# A nanobody against a bacterial folate-binding domain protein

A leucine sat at the centre of this site, next to a proline in a short helical stretch, with charged loops on either side. The target was a bacterial aminomethyltransferase folate-binding domain-containing protein, and the binder was a nanobody. All structures and binding changes here were predicted by a computational model, and none was measured.

Target sequence: MKSLKRYSPIKFIDTPARIQVRNDWEVVLEYENEQKGPFLVDLSHIGKWDVEGEDLPLLRPAGLAIPKDSEQCLLTGDFLLNLIKWNWATIWHFSEDMPDFAEEFAFTNVTEAYALIALLGREAFSIMEKLTSLDLLSPKRKPPFLIMGPVVHIRSQVVVLSRERDRSAVLVACPRGYGQSIAEIMLESGKEYRLRPGGENIFSSLREMWGGTTNPVNINREEGKVN

Starting nanobody, numbered sequentially rather than by an antibody scheme: QVQLQESGGGLVQAGGSLRLSCAASGSLDDYDAWGWYRQAPGKEREFVATIQREGITLYADSVKGRFTISRDNAKNTVYLQMNSLKPEDTAVYYCAVLVRPPGGPGRGKVYWGQGTQVTVSS

In silico complex, binder last:
Amino acid sequence: MKSLKRYSPIKFIDTPARIQVRNDWEVVLEYENEQKGPFLVDLSHIGKWDVEGEDLPLLRPAGLAIPKDSEQCLLTGDFLLNLIKWNWATIWHFSEDMPDFAEEFAFTNVTEAYALIALLGREAFSIMEKLTSLDLLSPKRKPPFLIMGPVVHIRSQVVVLSRERDRSAVLVACPRGYGQSIAEIMLESGKEYRLRPGGENIFSSLREMWGGTTNPVNINREEGKVN
Amino acid sequence: QVQLQESGGGLVQAGGSLRLSCAASGSLDDYDAWGWYRQAPGKEREFVATIQREGITLYADSVKGRFTISRDNAKNTVYLQMNSLKPEDTAVYYCAVLVRPPGGPGRGKVYWGQGTQVTVSS
Repeated sequence: MKSLKRYSPIKFIDTPARIQVRNDWEVVLEYENEQKGPFLVDLSHIGKWDVEGEDLPLLRPAGLAIPKDSEQCLLTGDFLLNLIKWNWATIWHFSEDMPDFAEEFAFTNVTEAYALIALLGREAFSIMEKLTSLDLLSPKRKPPFLIMGPVVHIRSQVVVLSRERDRSAVLVACPRGYGQSIAEIMLESGKEYRLRPGGENIFSSLREMWGGTTNPVNINREEGKVN
Repeated sequence: QVQLQESGGGLVQAGGSLRLSCAASGSLDDYDAWGWYRQAPGKEREFVATIQREGITLYADSVKGRFTISRDNAKNTVYLQMNSLKPEDTAVYYCAVLVRPPGGPGRGKVYWGQGTQVTVSS
């Protein structure tokens, strides 16, 4: 008998308040008692693809141009294209709709091969400093950008989406089998800042600002909106 | 079908320059991207430079600052200007094009030229 549900490698002990089944994933939209950030958001359900091959520099995956240099990202709409090296990229798709890359032999759906975790809020980089020696704050790098390297000693893809104080956002992708332990260590490392799980809605609110932001969105103040 | 004609290869001393050309059949509108690749003896083919329809260029780290890809739209020709050549640039250089994919986003079809030899002597 086969399960009809797909499960994240990450499970928080916090109690979900709202859950949605999406593309056979159980997605937590909100946790009980979400207050201010910082937040740790499980995004392991979002679509992820590898694109590999010598012809990658010529390709337009999903109609997107590729970044000029390795370890750069290109965010267009709901797609994040991460150029790992000249012949290897990953694509993360944040929309609820799953794009159909499966028919292209160059695109490999790796959604279930990786855990994906978002660390959001003012203290995101203070927490990451405890977990990695990667230089996420280099003034030579403009977000979004990718750095490959260890997080909690696990080789990971680290994407800095924003360094704006209250809208800071770092994504970490790691092999599926390490997702739970990395998430637990992140929570423990962020305990002094009251780091806690957040549902997908927190990340989605931040994401809305990427496509043409006219007003700042403060992740740490999203729960305090009264209007 | 797609026909690609490379030219401009040859023997040059280290520090010298060469300009490769690749004329493509059809029209500019048939293609989304153009590129140069190279293969040294005993090595895998590697990316050198590409140019997109919109003019965005991409270079391998090993050639950045020394090589320049450009395109002449009227001639449907792509060029690779190679300056400050080094012996390690010795390779067969291949022109490549991405034919515009039918029906939207995806990988598309890549066609390769026959190659032109570049030899850089010390």

The central leucine was target L58, beside P57. Binder Y37, F47 and T50 packed around this pair, while CDR2 faced target R60 and K68, and CDR3 reached target D55 and L59. Each mutant was compared with the parent sequence, meaning the best design up to that point.

## CDR3 and the acidic loops

V110I was computed to be negative for binding. Like the valine, the isoleucine packed on target D55 and L58, but the pose shifted and binder W112 lost its contact with target E54. The extra methyl group may have been hard to accommodate.

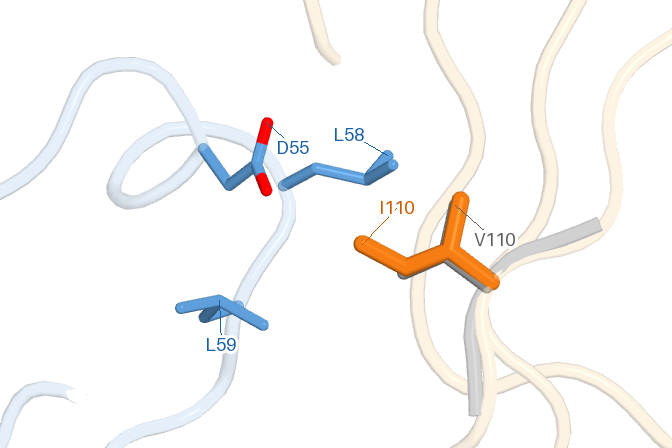
V110I near target D55, L58 and L59, with the old binder laid onto the new pose, the old side chain gray, the new one orange and target residues blue. Dashes in these pictures mark polar contacts in a single prediction; the text goes by what most predictions agree on, which may be fewer bonds.

Following G106S, the binder was predicted to bind more strongly. The glycine had only grazed target R60, whereas the serine hydrogen-bonded to target E104 through both backbone and hydroxyl. Binder R107 also gained hydrogen bonds to the backbone of target E52 and A106, suggesting a better anchored loop. This mutant became the parent sequence.

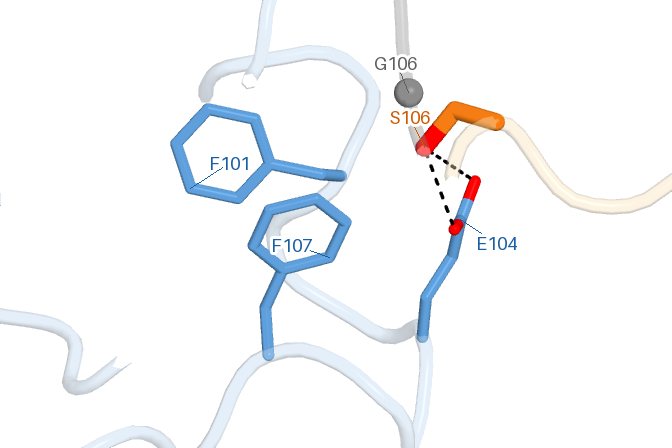
G106S with target F101, E104 and F107.

## CDR2 along the helix and the adjoining loop

L58Y on the binder sent predicted binding sharply down. This CDR2 leucine had packed on target P57, I66 and K68. The tyrosine hydrogen-bonded to the backbone of target I66 and touched P67, but left P57, and binder Q52 moved its hydrogen bond from the backbone of target L58 to that of P57. In this background, the new contacts apparently did not repay the losses.

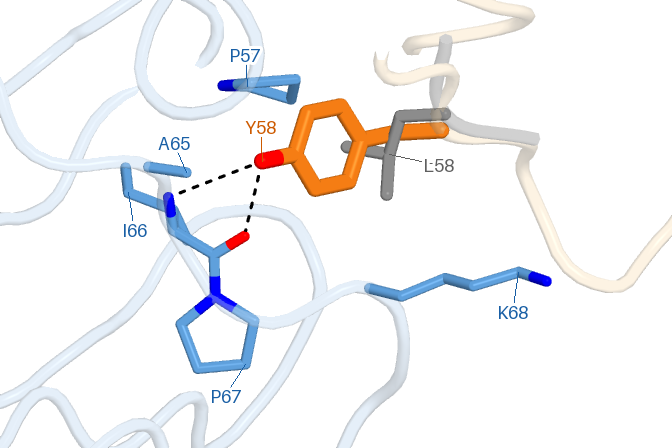
Binder L58Y with target P57, I66, P67 and K68.

Q52F together with L58Y was predicted to leave a poorer binder. The phenylalanine packed on target L58 and R60 but could not make the glutamine's hydrogen bond, and the tyrosine lay against target A65 and K68. Binder Y37 and T50 also lost packing on target L58 and P57, respectively.

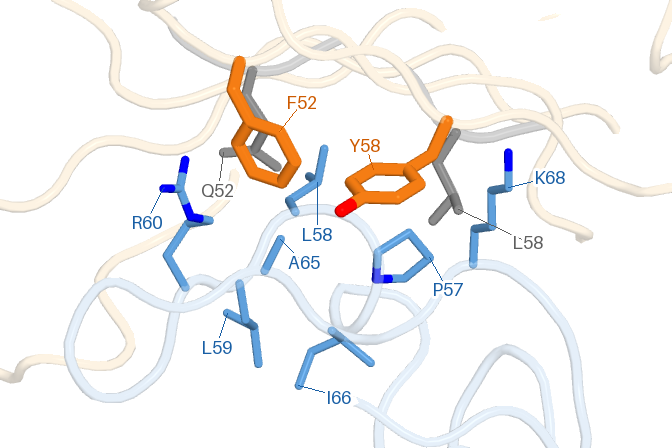
Binder Q52F and L58Y with target P57, L58, R60, A65 and K68.

## Charged residues around the helix

R107K was computed to be strongly negative for binding. The lysine kept the salt bridge to target D55 but lost the hydrogen bonds to the backbone of target E52 and A106 and the packing on L59 and F107, and the pose shifted. Charge alone seemed insufficient, since arginine's broad guanidinium group can donate hydrogen bonds in more directions.

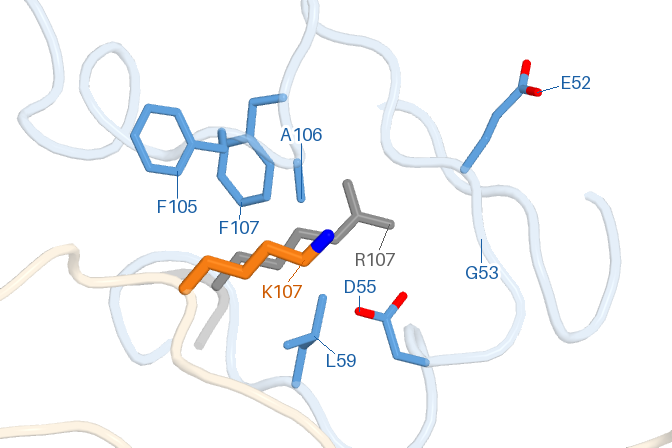
R107K with target E52, D55, L59, A106 and F107.

After R100D, modelled binding was much weaker, and no reliable pose emerged. This CDR3 arginine had only brushed target R60, so its contacts did not explain the result.

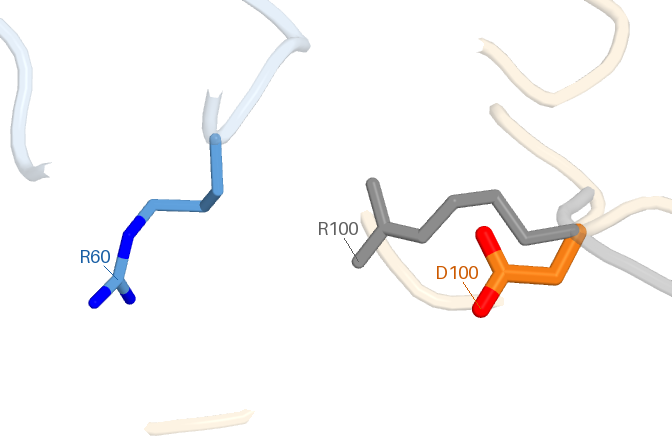
R100D near target R60, with the variant laid onto the earlier design's pose.

E54Y on the binder brought a steep fall in predicted binding. The CDR2 glutamate had formed a salt bridge with target R60, which a neutral tyrosine could not replace. The nanobody adopted a different pose, with the ring on target F39 and I202, suggesting that the charge pair had helped to position it.

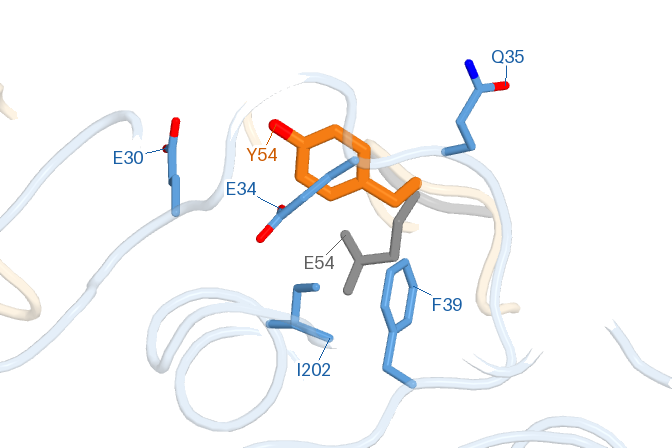
Binder E54Y with target F39 and I202, the old binder laid onto the new pose.

## The surface facing target P57 and L58

Q52F alone was expected to make a poorer binder than the parent sequence. The ring packed on target L58 and R60, but the hydrogen bond to the L58 backbone vanished, as did binder Y37's packing on that leucine. The exposed backbone probably suited an amide better than a nonpolar ring.

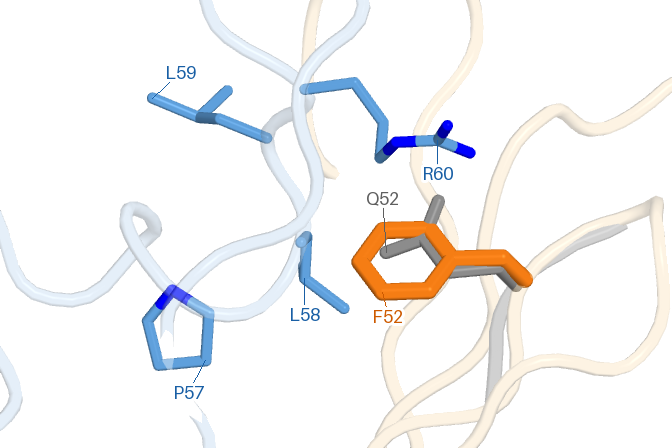
Q52F with target P57, L58, L59 and R60.

The pair W34Y and L58S was computed to be heavily negative for binding. Binder position 34 hardly reached target L58 with either ring. The small serine gave up the leucine's packing on target P57, I66 and K68, and binder T50 and Q52 lost their hydrogen bonds to the target backbone. The lost packing was a plausible cause, although neither mutation was tested alone.

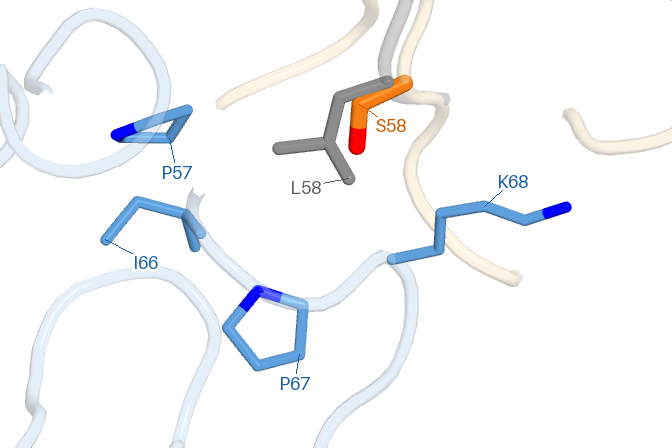
Binder L58S with target P57, I66, P67 and K68.

With L58F and A96I, the binder was predicted to bind far more weakly and had no dependable pose. Both mutations added bulk, one against target P57, I66 and K68, the other where an alanine had just grazed target L58. Either could have crowded the interface.

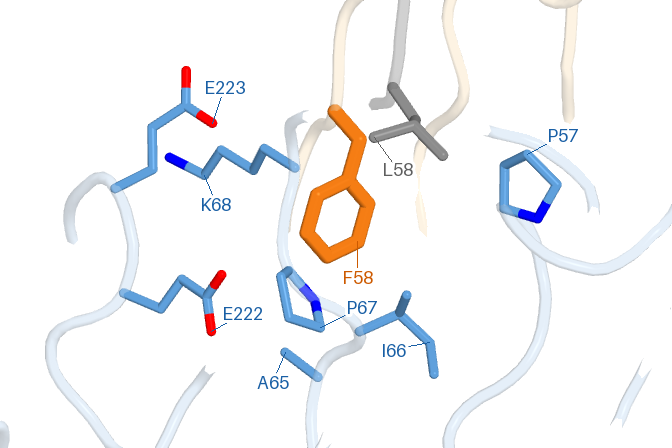
Binder L58F with target P57, I66, P67 and K68.

## CDR2 and CDR3 on either side of target R60

E54D on the binder raised predicted binding. The aspartate kept the salt bridge with target R60, and no other contact changed. A shorter, less flexible acid may have paired at a lower entropic cost, though the contacts did not show this. E54D joined G106S in the parent sequence.

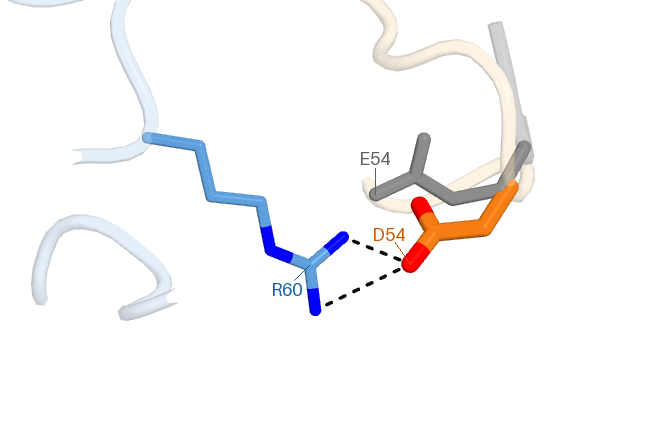
Binder E54D with target R60.

L58Y combined with the reversion S106G was predicted to give a better binder. The tyrosine hydrogen-bonded to the backbone of target I66 and packed on I66 and K68, while the backbone of binder T57 gained a hydrogen bond to target K68. The glycine surrendered the hydrogen bonds to target E104.

Earlier, L58Y had been costly and serine at 106 helpful, so these effects seemed to depend on context. Here binder D54 was present, and Q52 bonded to the backbone of both target P57 and L58. Neither mutation could be credited alone, and both were carried forward.

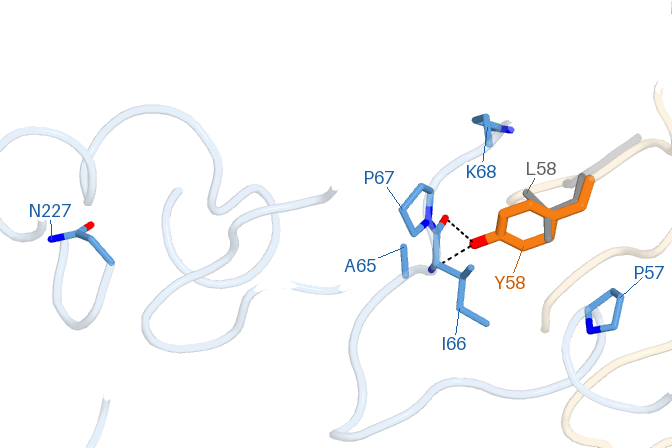
Binder L58Y with target P57, I66, P67 and K68.

On this parent sequence, Q52F was computed to be severely negative for binding. Packing on target L58, L59 and R60 replaced the glutamine's hydrogen bonds. Binder T57 lost its bond to target K68, and binder Y58 switched its bond from the backbone of target I66 to that of P67. The glutamine seemed to hold its CDR2 neighbours in register.

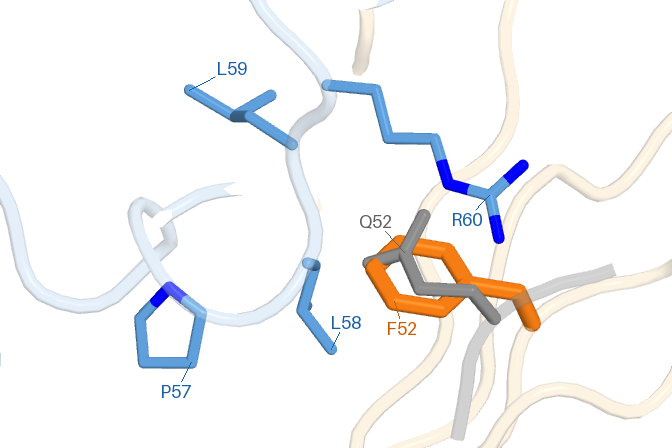
Q52F with target P57, L58, L59 and R60.

Following L98F, modelled binding was weaker. The ring packed on target L58 and L59 as the leucine had, but binder R107 lost its hydrogen bond to the backbone of target A106. The larger side chain may have nudged CDR3 out of place.

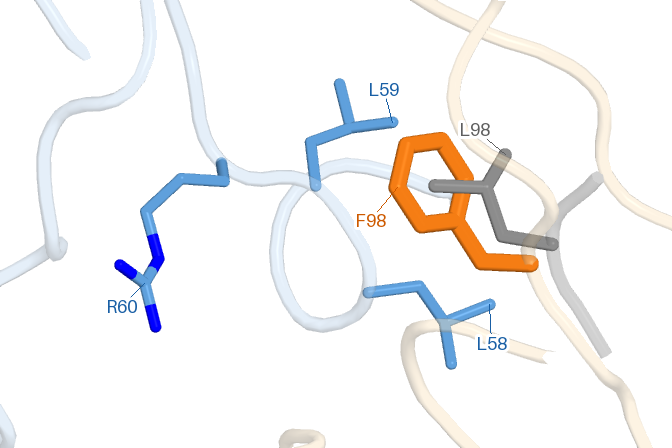
L98F with target L58, L59 and R60.

I56D left predicted binding essentially flat. The isoleucine had made only glancing contact, whereas the aspartate formed salt bridges with target R60 and K68. Such pairs may barely repay the cost of stripping water from the charges. The parent sequence kept I56.

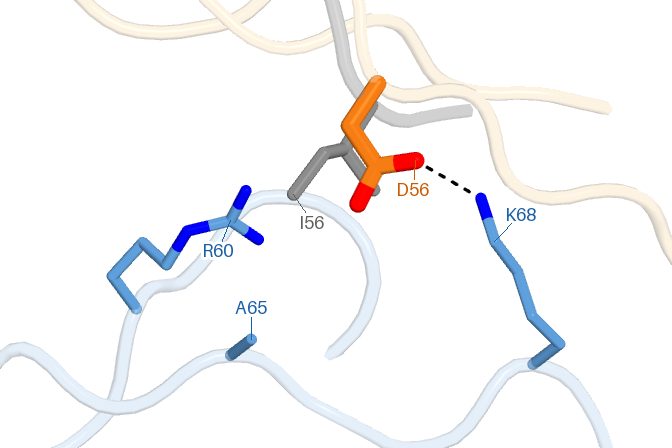
I56D with target R60, A65 and K68.

## CDR1 and the helix

G35I was predicted to leave a poorer binder. The glycine had scarcely touched target L58, while the isoleucine packed on target P57 in a different pose. The branched side chain probably took up space that the helix needed.

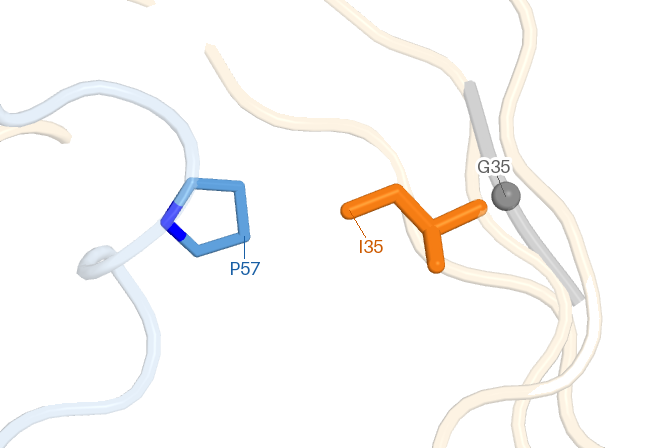
G35I with target P57, the old binder laid onto the new pose.

A33L was computed to be very negative for binding, and the model found no trustworthy pose. The alanine had already packed on target L58, so there was probably little room for a leucine.

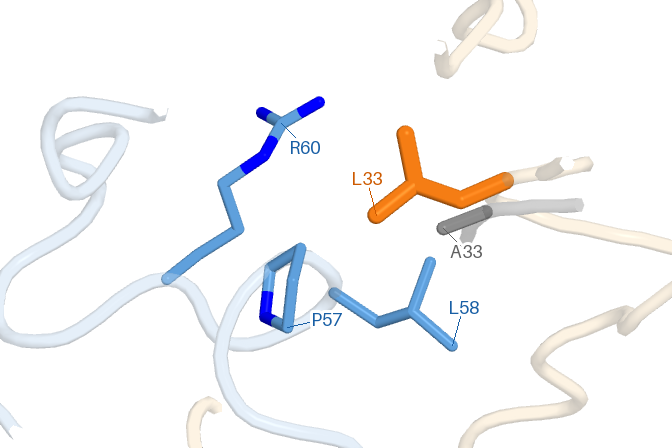
A33L with target P57, L58 and R60.

## What this target wants from a binder

The best design carried E54D and L58Y, with glycine restored at 106. Its predicted binding was far better than that of the starting nanobody, and its modelled interface was confident.

Final sequence: QVQLQESGGGLVQAGGSLRLSCAASGSLDDYDAWGWYRQAPGKEREFVATIQRDGITYYADSVKGRFTISRDNAKNTVYLQMNSLKPEDTAVYYCAVLVRPPGGPGRGKVYWGQGTQVTVSS

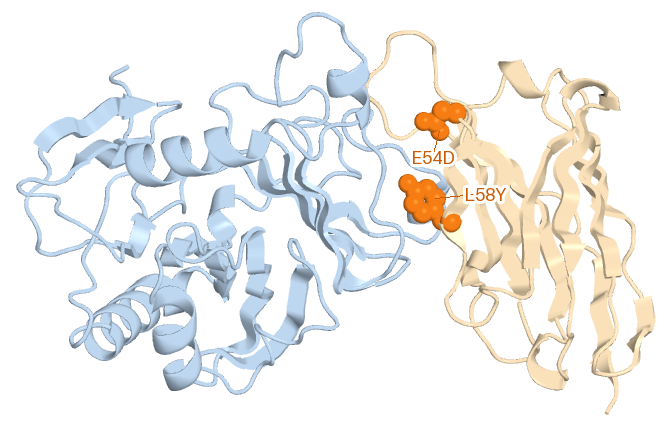
The whole final complex, with the target pale blue, the binder pale orange and the side chains that differ from the start as orange spheres.

The predictions favored a close fit around target P57 and L58, with small binder residues at 33 and 35, leucine at 98 and valine at 110. Binder Y37, F47, T50 and W112 lined this region too, and binder R45 and K64 paired with target E54 and D69, although none of these binder residues was varied.

Around that core, the model preferred glutamine at binder position 52 for the helix backbone, a short acid at 54 for target R60, and arginine at 107 for target D55 and the nearby backbone. Tyrosine at binder position 58 suited target I66 and K68, but was favored only alongside D54 and G106.

The predictions argued against extra bulk near the central leucine, rings in place of the polar residues at binder positions 52 and 54, lysine at 107 and aspartate at 100. Further salt bridges from position 56 brought no predicted gain.